The target is hemerythrin from an Acidimicrobiaceae bacterium: MDAIELLTGDHDEVRRLFDQFRSASDADNEDQERELQRQIFVELETHTRIEEDVFYPAVKELGVDGLTETVAEGIQEHHVVKVLMREIEDLSDHSVFKAKMTVLIENVEHHAEEEESDIFPQLREHMGQERLDELGDQLAAAK

The starting antibody Fv, with its heavy chain (HC) and light chain (LC) each numbered sequentially: VH: EVQLQQSGAELVKPGASVKLSCTASGFTFTSYKDHWVKQRPEQGLEWIGRINSKTGKTRYDPKFQGKATITADTSSNSAYLQVSSLTSEDTAVYYCARGPFSSSKKNYWGQGTSVTVSS VL: DIQMTQTTSSLSASLGDRVTISCRASQDVIGKLNWYQQKPDGTVKLLIYYGALFQSGVPSRFSGSGSGTDYSLTISNLEQEDVATYFCQQGLNFGLTFGGGTKLEIK

Modelled complex:
């Protein structure tokens, strides 16, 4: 499993959890909302950490024009997600909880789409398959 | 590069409706949100709402709910803003903007369309 | 709703001056703050995004700073082409919520 397949798999798992959260939220199932929120946060914490520690440094090493700026933007998007996660964990007001989860989900979906549309094609073009496989092993080991 | 071309100036009567268009060219094939922004003379910019071009879902600022209708036609890379029950308060320049608001690389603006509501 | 406030509506300065335009959000926008330039002809252009990151082609005399609820745009070495209205905009909740704008003129 190369790096792009691994990270896309992480994005797809998070999207699956988002769909389940939306269903639970539409049904006002507060217990299920909180369980899904907890599962989402575990996935997001792991995903953002391996991207920052392993993936983004490798992307910057390619030296492709614009990728350093794209990585910097991604790190700021991770910061937004981390702040929102901290705020959501301590919330007791259900209407504010729902609102902040909606903002979180939208920011994560945006971030995933940007990586898939901008970064991943650049890696396919400029990083050989052998390096992508090696990076995938490094990402898996970092989890 | 993406370019957004908006429809021409409109002179309309109170009580009527107007439909403005915004057509993208030179874009890469990615999902975008199309936003509409209002600017009255000597006033600031007001967000009206947006449409997700892929899903067709809309969101509106509460004060434009029921007043504005945003639609899209992906086959022509176009978005539309309809403003109904026009009054003098609707006299403004209307801008379309395309892109996620958290990413500057894909945040493009049209040239604006002037709408004048005259009794 | 997040409210964006620019308390200075107009500002007059001399060529070569350093000017600072302030923006305040009604709540923490977690750095999702953009700055736009609107030229007198109506043309709108993004200058600074995420509080301090530069759009390609923006002169280095523009800089952004701030965090939380308080942000600023600084123009060093003011030039005639900088005559414009400057808007801040928050992007946290996917609305394009703008400040009231600060009109900059050269005296």
């Amino acid at each position: 499993m190369d790096a792009i397949e691994l990270l896309t798999g992480d994005h797809d798992e998070v999207r699956r959890l988002f769909d389940q959260f939306r269903s639970a939220s539409d049904a006002d199932n507060e217990d299920q909302e909180r369980e899904l929120q907890r599962q989402i946060f575990v996935e997001l914490e792991t995903h953002t950490r391996i991207e920052e520690d392993v993936f983004y440094p490798a992307v910057k090493e390619l030296g492709v024009d614009g990728l350093t700026e794209t990585v910097a933007e991604g790190i700021q998007e991770h910061h937004v997600v981390k702040v929102l996660m901290r705020e959501i964990e301590d919330l007791s007001d259900h209407s504010v909880f729902k609102a902040k989860m909606t903002v979180l989900i939208e920011n994560v979906e945006h971030h995933a789409e940007e990586e898939e549309s901008d970064i991943f094609p650049q890696l396919r073009e400029h990083m050989g398959q052998e390096r992508l496989d090696e990076l995938g092993d490094q990402l898996a080991a970092a989890k | 590069e993406v370019q957004l071309q908006q429809s021409g100036a409109e002179l309309v009567k109170p009580g009527a409706s107007v439909k403005l268009s915004c057509t993208a060219s030179g874009f890469t094939f990615t999902s975008y949100k199309d936003h509409w922004v209002k600017q009255r003379p000597e006033q600031g910019l007001e967000w009206i709402g947006r449409i997700n071009s892929k899903t067709g879902k809309t969101r509106y600022d509460p004060k434009f709910q029921g007043k504005a209708t945003i639609t899209a036609d992906t086959s022509s890379n176009s978005a539309y803003l309809q403003v109904s029950s026009l009054t003098s308060e609707d006299t403004a320049v209307y801008y379309c903007a395309r892109g996620p608001f958290s990413s500057s690389k894909k945040n493009y603006w049209g040239q604006g369309t002037s709408v004048t509501v005259s009794s | 709703d997040i409210q964006m406030t620019q308390t200075t509506s107009s500002l007059s300065a001399s060529l070569g001056d350093r000017v600072t335009i302030s923006c305040r959000a009604s709540q923490d926008v977690i750095g999702k703050l953009n700055w736009y330039q609107q030229k007198p002809d109506g043309t709108v252009k993004l200058l600074i995004y995420y509080g301090a990151l530069f759009q390609s082609g923006v002169p280095s005399r523009f800089s952004g700073s701030g965090s939380g609820t308080d942000y600023s745009l600084t123009i060093s070495n003011l030039e005639q082409e900088d005559v414009a209205t400057y808007f801040c905009q928050q992007g946290l909740n996917f609305g394009l919520t703008f400040g009231g704008g600060t009109k900059l003129e050269i005296k």

All structures and binding effects here are model predictions, and experiments might show something different.

## Candidate 1: LC Lys32Pro and Leu92Asn

The sequence containing LC Lys32Pro and Leu92Asn is predicted to bind more loosely than its parent, the starting design. In the parent, LC Lys32 lies against target Val80 and hydrogen bonds to Asn107, while LC Leu92 covers target Val103 and makes a backbone hydrogen bond to Asn107. The variant cannot be placed reliably. Proline may distort CDR-L1 and asparagine may weaken a hydrophobic contact, but we cannot separate the effects.

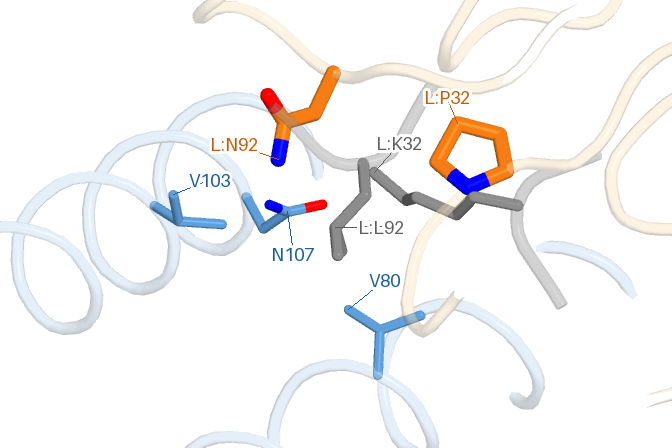
LC Lys32Pro and Leu92Asn are overlaid on the parent pose, with old side chains gray, new ones orange, and target Val80, Val103 and Asn107 blue. The close-ups each come from a single predicted structure, whose polar contacts are dashed; only those that persist from model to model count as bonds in the text.

## Candidate 2: HC Ser103Arg

HC Ser103Arg leaves the antibody an equally good binder in the prediction, so the parent stays. The serine, in CDR-H3, hydrogen bonds to target Glu73. Arginine turns that into a salt bridge and rests against Glu69. The pose also shifts, letting LC Tyr50 pack against and hydrogen bond to target Glu77. A positive charge looks well matched to this acidic surface, yet the new contacts bring no clear gain.

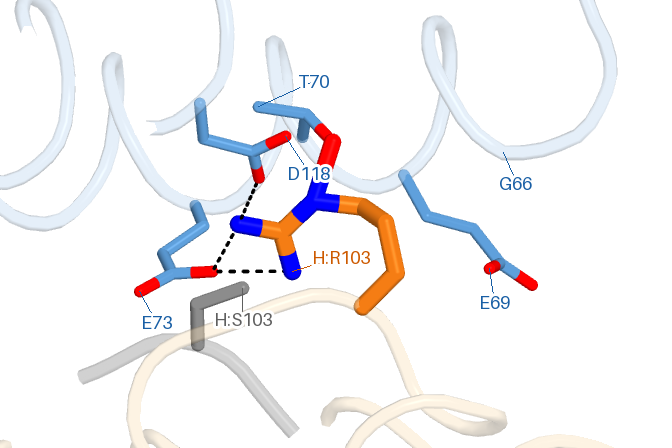
HC Ser103Arg is shown near target Glu69, Thr70 and Glu73, with the parent overlaid on the new pose.

## Candidate 3: LC Lys32Leu

The model suggests that LC Lys32Leu leaves affinity lower than before. Leucine could in principle replace the lysine's aliphatic contact with target Val80, but its side chain cannot hydrogen bond to Asn107. Either that loss or the branched shape might be responsible; there is no dependable pose to decide between them.

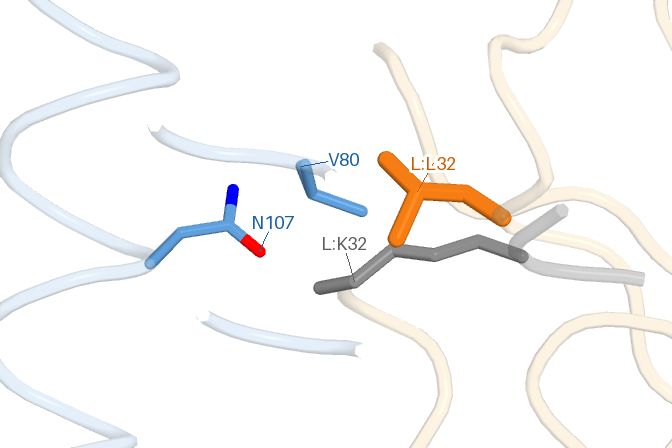
LC Lys32Leu is shown with target Val80 and Asn107.

## Candidate 4: LC Lys32Met

The LC Lys32Met mutation spares predicted affinity, and the parent is unchanged. Methionine also lacks the amine that bonds to target Asn107, so that bond alone is unlikely to explain the leucine result. A flexible, unbranched chain may simply fit better beside target Val80, although this variant's placement is uncertain too.

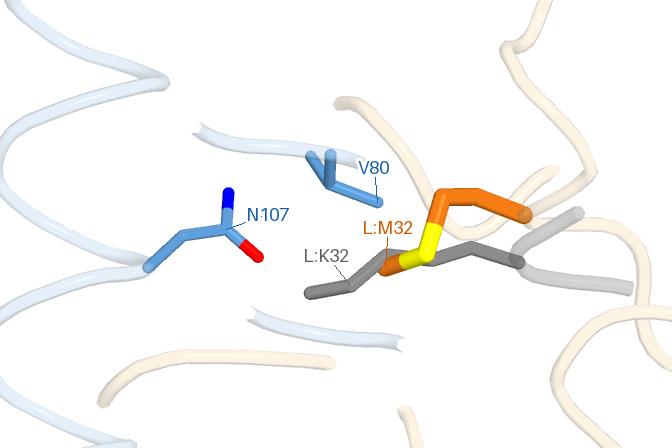
LC Lys32Met is shown with target Val80 and Asn107.

## Candidate 5: HC Ser102Asn and LC Ile30Tyr

The variant with HC Ser102Asn and LC Ile30Tyr, set against the parent, is a weaker binder in the model. HC Ser102 originally hydrogen bonds to target His110, and LC Ile30 sits on the hydrophobic patch of target Val80, Val83 and Leu84. Tyrosine may be too bulky there, or asparagine may upset the hydrogen bond, but the new contacts are unresolved.

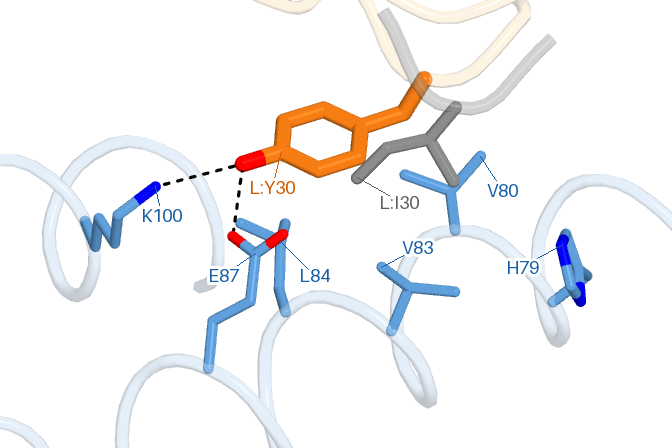
LC Ile30Tyr is shown near target Val80, Val83 and Leu84.

## Candidate 6: LC Leu92Trp

The sequence containing LC Leu92Trp is expected to bind more loosely, and it yields no trustworthy pose. The parent's leucine, in CDR-L3, combines packing against target Val103 with a backbone hydrogen bond to Asn107. A large indole could push the loop away and disturb both.

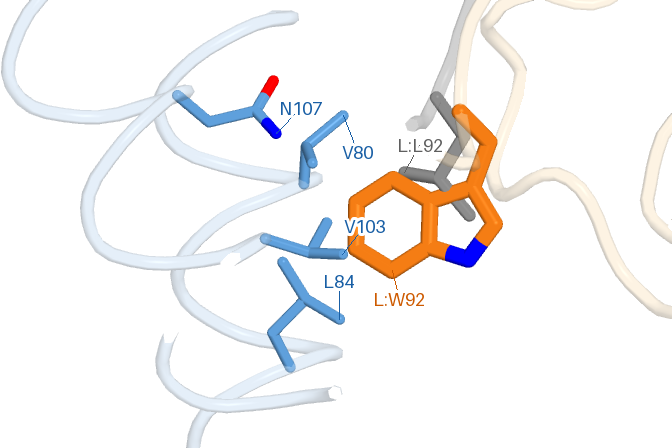
LC Leu92Trp is overlaid on the parent pose beside target Val80, Leu84, Val103 and Asn107.

## Candidate 7: LC Ile30Phe

LC Ile30Phe leaves the antibody a weaker predicted binder. Phenylalanine is hydrophobic enough for target Val80, Val83 and Leu84, so shape is the likelier problem, though the model cannot say where the ring settles. Together with the tyrosine candidate, this suggests that the patch prefers a compact aliphatic side chain.

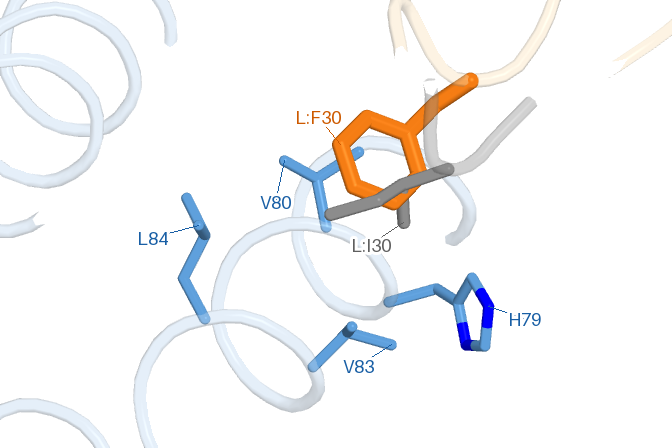
LC Ile30Phe is shown with target His79, Val80, Val83 and Leu84.

## Candidate 8: HC Lys105Ser and Lys106Phe

The model suggests that HC Lys105Ser with Lys106Phe lowers affinity. In the parent, HC Lys105 hydrogen bonds to target Thr70, and HC Lys106 forms salt bridges with target Glu114 and Asp118. No clear binding mode emerges for the variant. Removing positive charge opposite an acidic surface is a plausible cause, but neither mutation is tested alone.

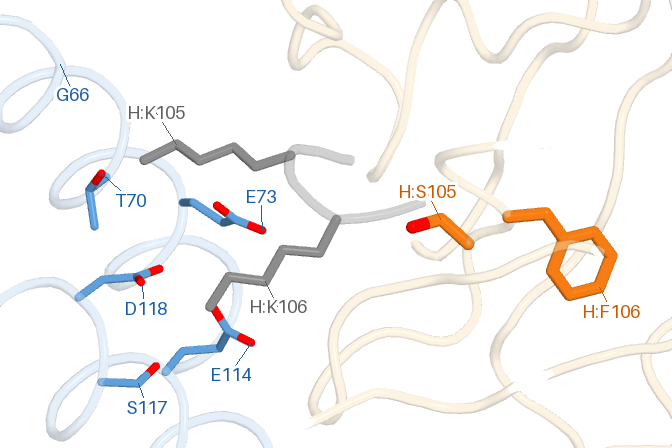
HC Lys105Ser and Lys106Phe are overlaid on the parent pose near target Thr70, Glu114 and Asp118.

## Candidate 9: HC Ser103Ala and LC Phe94Tyr

Together, HC Ser103Ala and LC Phe94Tyr compromise computed affinity. Alanine has no hydroxyl to offer target Glu73, while tyrosine adds one to the ring that lies against target Glu106. With the variant's pose in doubt, either could account for the loss.

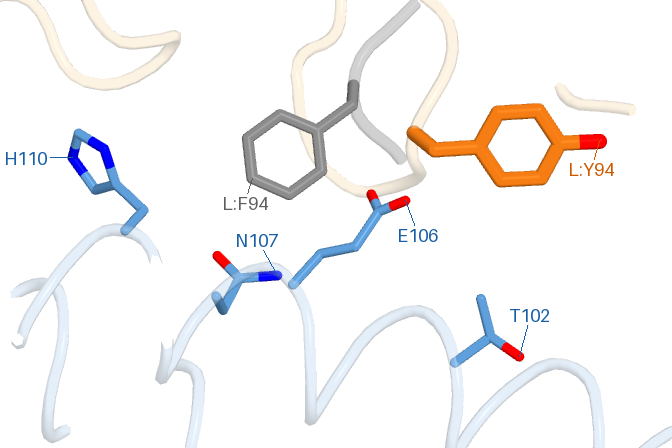
LC Phe94Tyr is shown with target Thr102, Glu106, Asn107 and His110.

## Candidate 10: HC Ser102Tyr and LC Phe94His

Compared with the parent, the variant with HC Ser102Tyr and LC Phe94His is predicted to be a weaker binder. A large ring replaces the small serine bonded to target His110, and a smaller, more polar ring replaces the phenylalanine against target Glu106. Crowding and poorer packing are reasonable guesses, without a reliable structure to check them against.

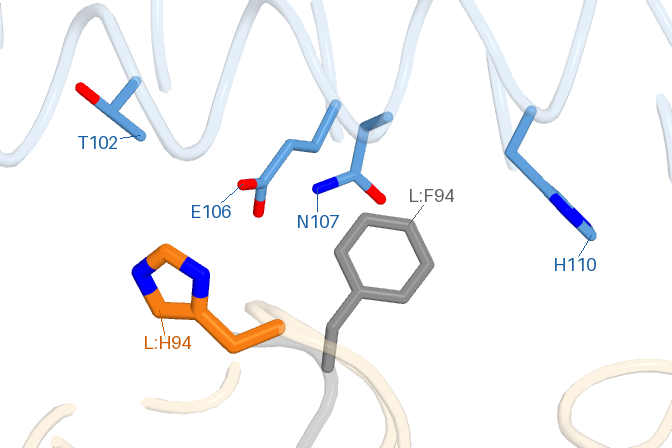
LC Phe94His is shown with target Thr102, Glu106, Asn107 and His110.

## Candidate 11: HC Ser103Arg and Lys105Arg

The sequence containing HC Ser103Arg and Lys105Arg is predicted to bind more tightly, and it becomes the parent. HC Arg103 keeps a hydrogen bond to target Glu73, now through the backbone, packs against Thr70 and Asp118, and forms a salt bridge with Asp118. HC Arg105 gives up the lysine's bond to target Thr70 and only grazes Gly66 and Glu69.

Ser103Arg alone makes little difference, so the gain appears to need the change at HC 105, even though that residue contacts so little. It may help the loop present Arg103 to the acidic surface.

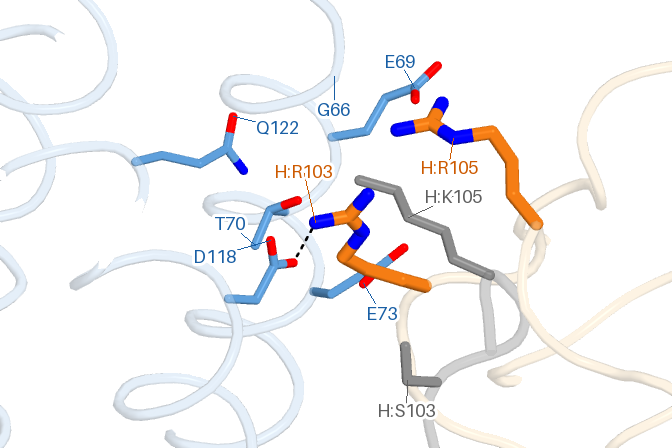
HC Ser103Arg and Lys105Arg are shown near target Glu69, Thr70, Glu73 and Asp118, with the previous binder overlaid on the new pose.

## Candidate 12: LC Lys32Met on the new parent

LC Lys32Met now leaves the antibody a stronger binder in the model, and it is carried forward. Methionine keeps the contact with target Val80 and drops the hydrogen bond to Asn107. Elsewhere, LC Tyr50 gains packing against target Glu73, and HC Arg103 loses its packing against target Thr70.

Methionine may cover the valine without the cost of partly burying a charge. The same mutation is neutral in the starting design, so its value seems to depend on the CDR-H3 arginines.

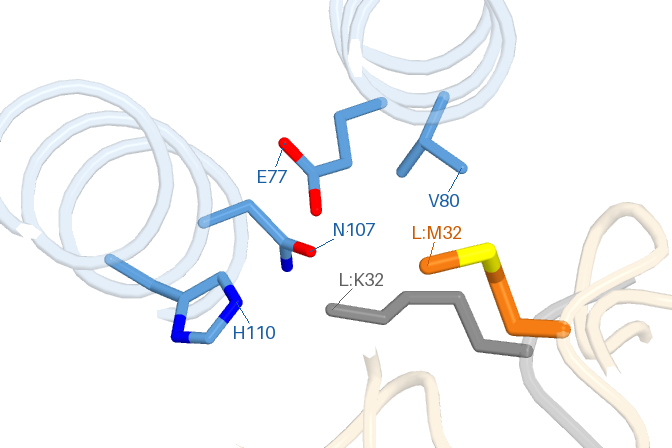
LC Lys32Met is shown with target Glu77, Val80, Asn107 and His110.

## Candidate 13: HC Arg59Leu and Arg105Lys

The model suggests that HC Arg59Leu with Arg105Lys leaves affinity about where it was, and neither is kept. Leucine removes the salt bridge from HC Arg59, in CDR-H2, to target Glu106. In the current parent, HC Arg105 hydrogen bonds to target Thr70; lysine retains that bond and adds a salt bridge to Asp118. The electrostatic loss and gain may cancel.

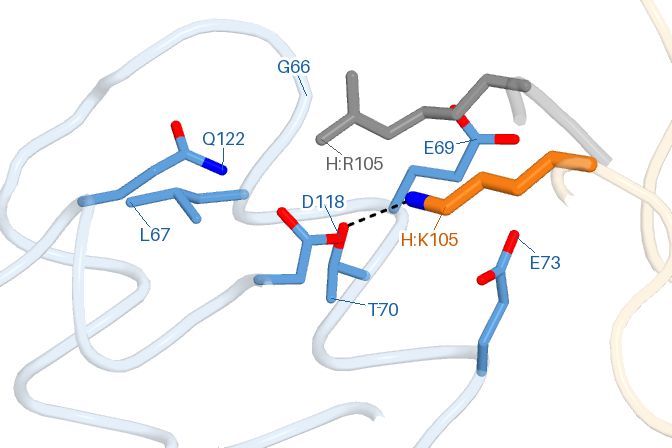
HC Arg105Lys is shown near target Thr70, Glu73 and Asp118.

## Candidate 14: HC Ser104Pro and LC Leu53Phe

The HC Ser104Pro and LC Leu53Phe mutations greatly boost predicted affinity, and both enter the parent. LC Leu53, in CDR-L2, only brushes target Gln76, whereas phenylalanine lies against Ala72 and Glu73. HC Ser104 hardly reaches target Glu73, and proline makes no consistent contact.

Other residues adjust as well. HC Lys106 gains packing against target Glu114, while target Gln76 picks up a backbone hydrogen bond with LC Ile30 and packing from LC Met32. The salt bridge between HC Lys33 and target Glu113 is lost, as is the bond between HC Arg105 and target Thr70. The ring may fill space along the helix while proline stiffens CDR-H3, but the credit belongs to the pair.

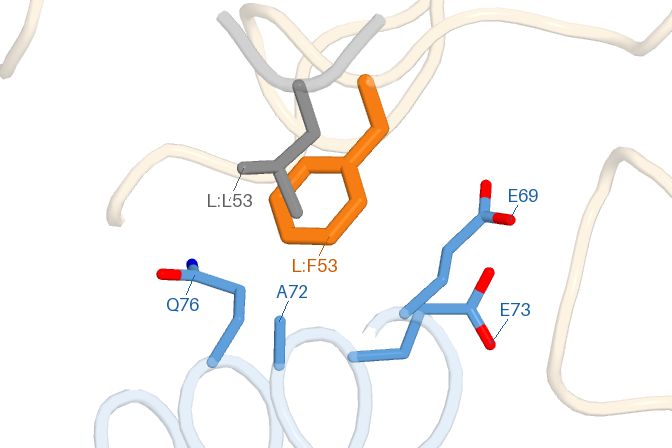
LC Leu53Phe is shown with target Glu69, Ala72, Glu73 and Gln76.

## Candidate 15: HC Lys33Tyr and Ser102Gly

The variant with HC Lys33Tyr and Ser102Gly is modelled as equivalent to the parent and is not kept. Tyrosine packs against and hydrogen bonds to target His110, which the lysine scarcely reaches. Glycine gives up the serine's packing against target His110 and Glu114, along with its hydrogen bond, which in this parent goes to Glu114. HC Phe101 gains contact with target Glu113, and HC Lys106 loses its packing against target Glu114. It looks like an even trade.

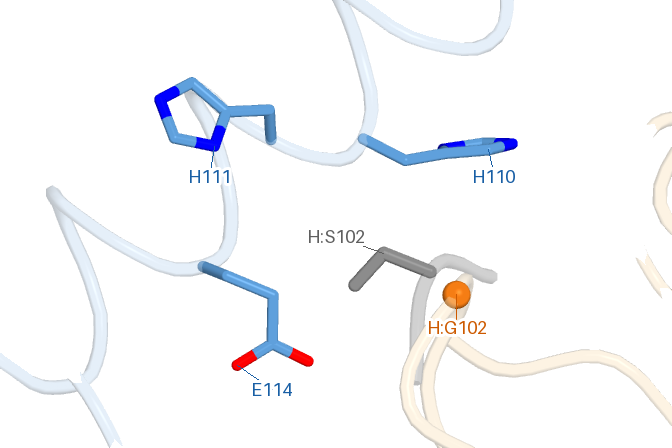
HC Ser102Gly is shown with target His110, His111 and Glu114.

## Candidate 16: HC Ser31Asn and Ser102Gly

The sequence containing HC Ser31Asn and Ser102Gly is predicted to bind about as tightly as the parent, which stays. Asparagine loses a marginal contact with target Glu113, and glycine only skims His110 and Glu114. HC Phe101 again settles against target Glu113, perhaps offsetting the lost serine contacts.

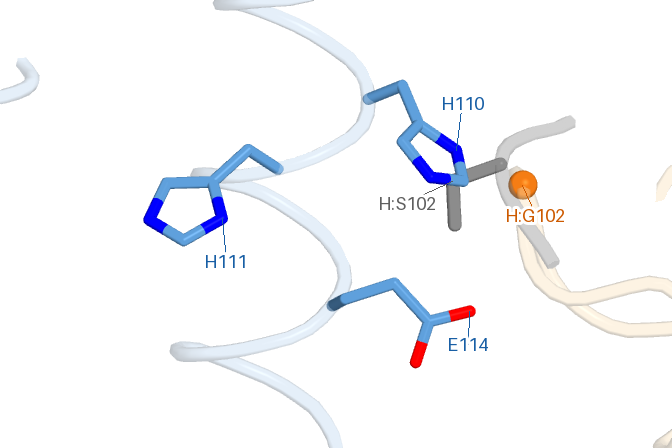
HC Ser102Gly is drawn beside target His110, His111 and Glu114.

## The best design

Candidate 14 is the best overall, with far stronger predicted binding than the start and a confidently modelled interface. It carries HC Ser103Arg, Ser104Pro and Lys105Arg, plus LC Lys32Met and Leu53Phe.

Its sequence is: VH: EVQLQQSGAELVKPGASVKLSCTASGFTFTSYKDHWVKQRPEQGLEWIGRINSKTGKTRYDPKFQGKATITADTSSNSAYLQVSSLTSEDTAVYYCARGPFSRPRKNYWGQGTSVTVSS VL: DIQMTQTTSSLSASLGDRVTISCRASQDVIGMLNWYQQKPDGTVKLLIYYGAFFQSGVPSRFSGSGSGTDYSLTISNLEQEDVATYFCQQGLNFGLTFGGGTKLEIK

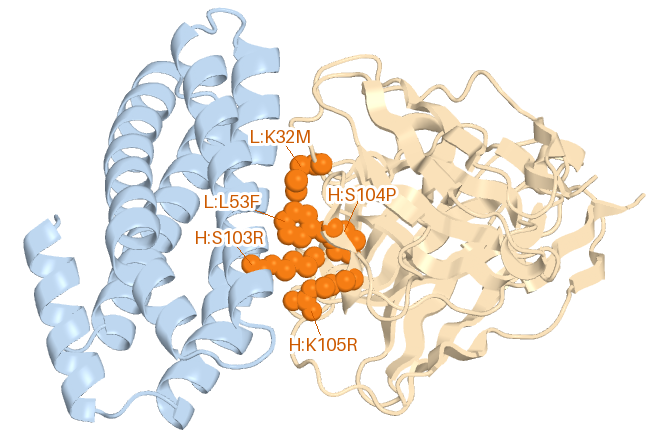
The final complex is shown with the target pale blue, the binder pale orange, and side chains that differ from the start as orange spheres.

## What this target wants

The predictions favor a positively charged CDR-H3 facing the target's acidic helices. In the best design, HC Arg103 pairs with target Glu73 and Glu77, HC Arg105 with Glu73, and HC Lys106 with Glu114 and Asp118. HC Arg50 and Arg59 add salt bridges to target Glu106, and HC Phe101 covers target His110. A small residue, serine or glycine, is tolerated at HC 102.

On the light chain, they favor closely fitted packing: LC Ile30 on target Val80, Val83 and Leu84, an unbranched methionine at LC 32 against target Gln76 and Val80, LC Leu92 on target Val103, and LC Phe94 on target Glu106. Aromatic rings suit the target helix around Glu73, where LC Tyr49, Tyr50 and Phe53 gather, and the largest gain comes from LC Phe53 together with HC Pro104.

The predictions argue against large rings at LC 30 or 92 and leucine at LC 32. Less directly, since the evidence comes from paired mutations, they discourage stripping charge from HC 105 and 106, enlarging HC 102, or making LC 94 more polar.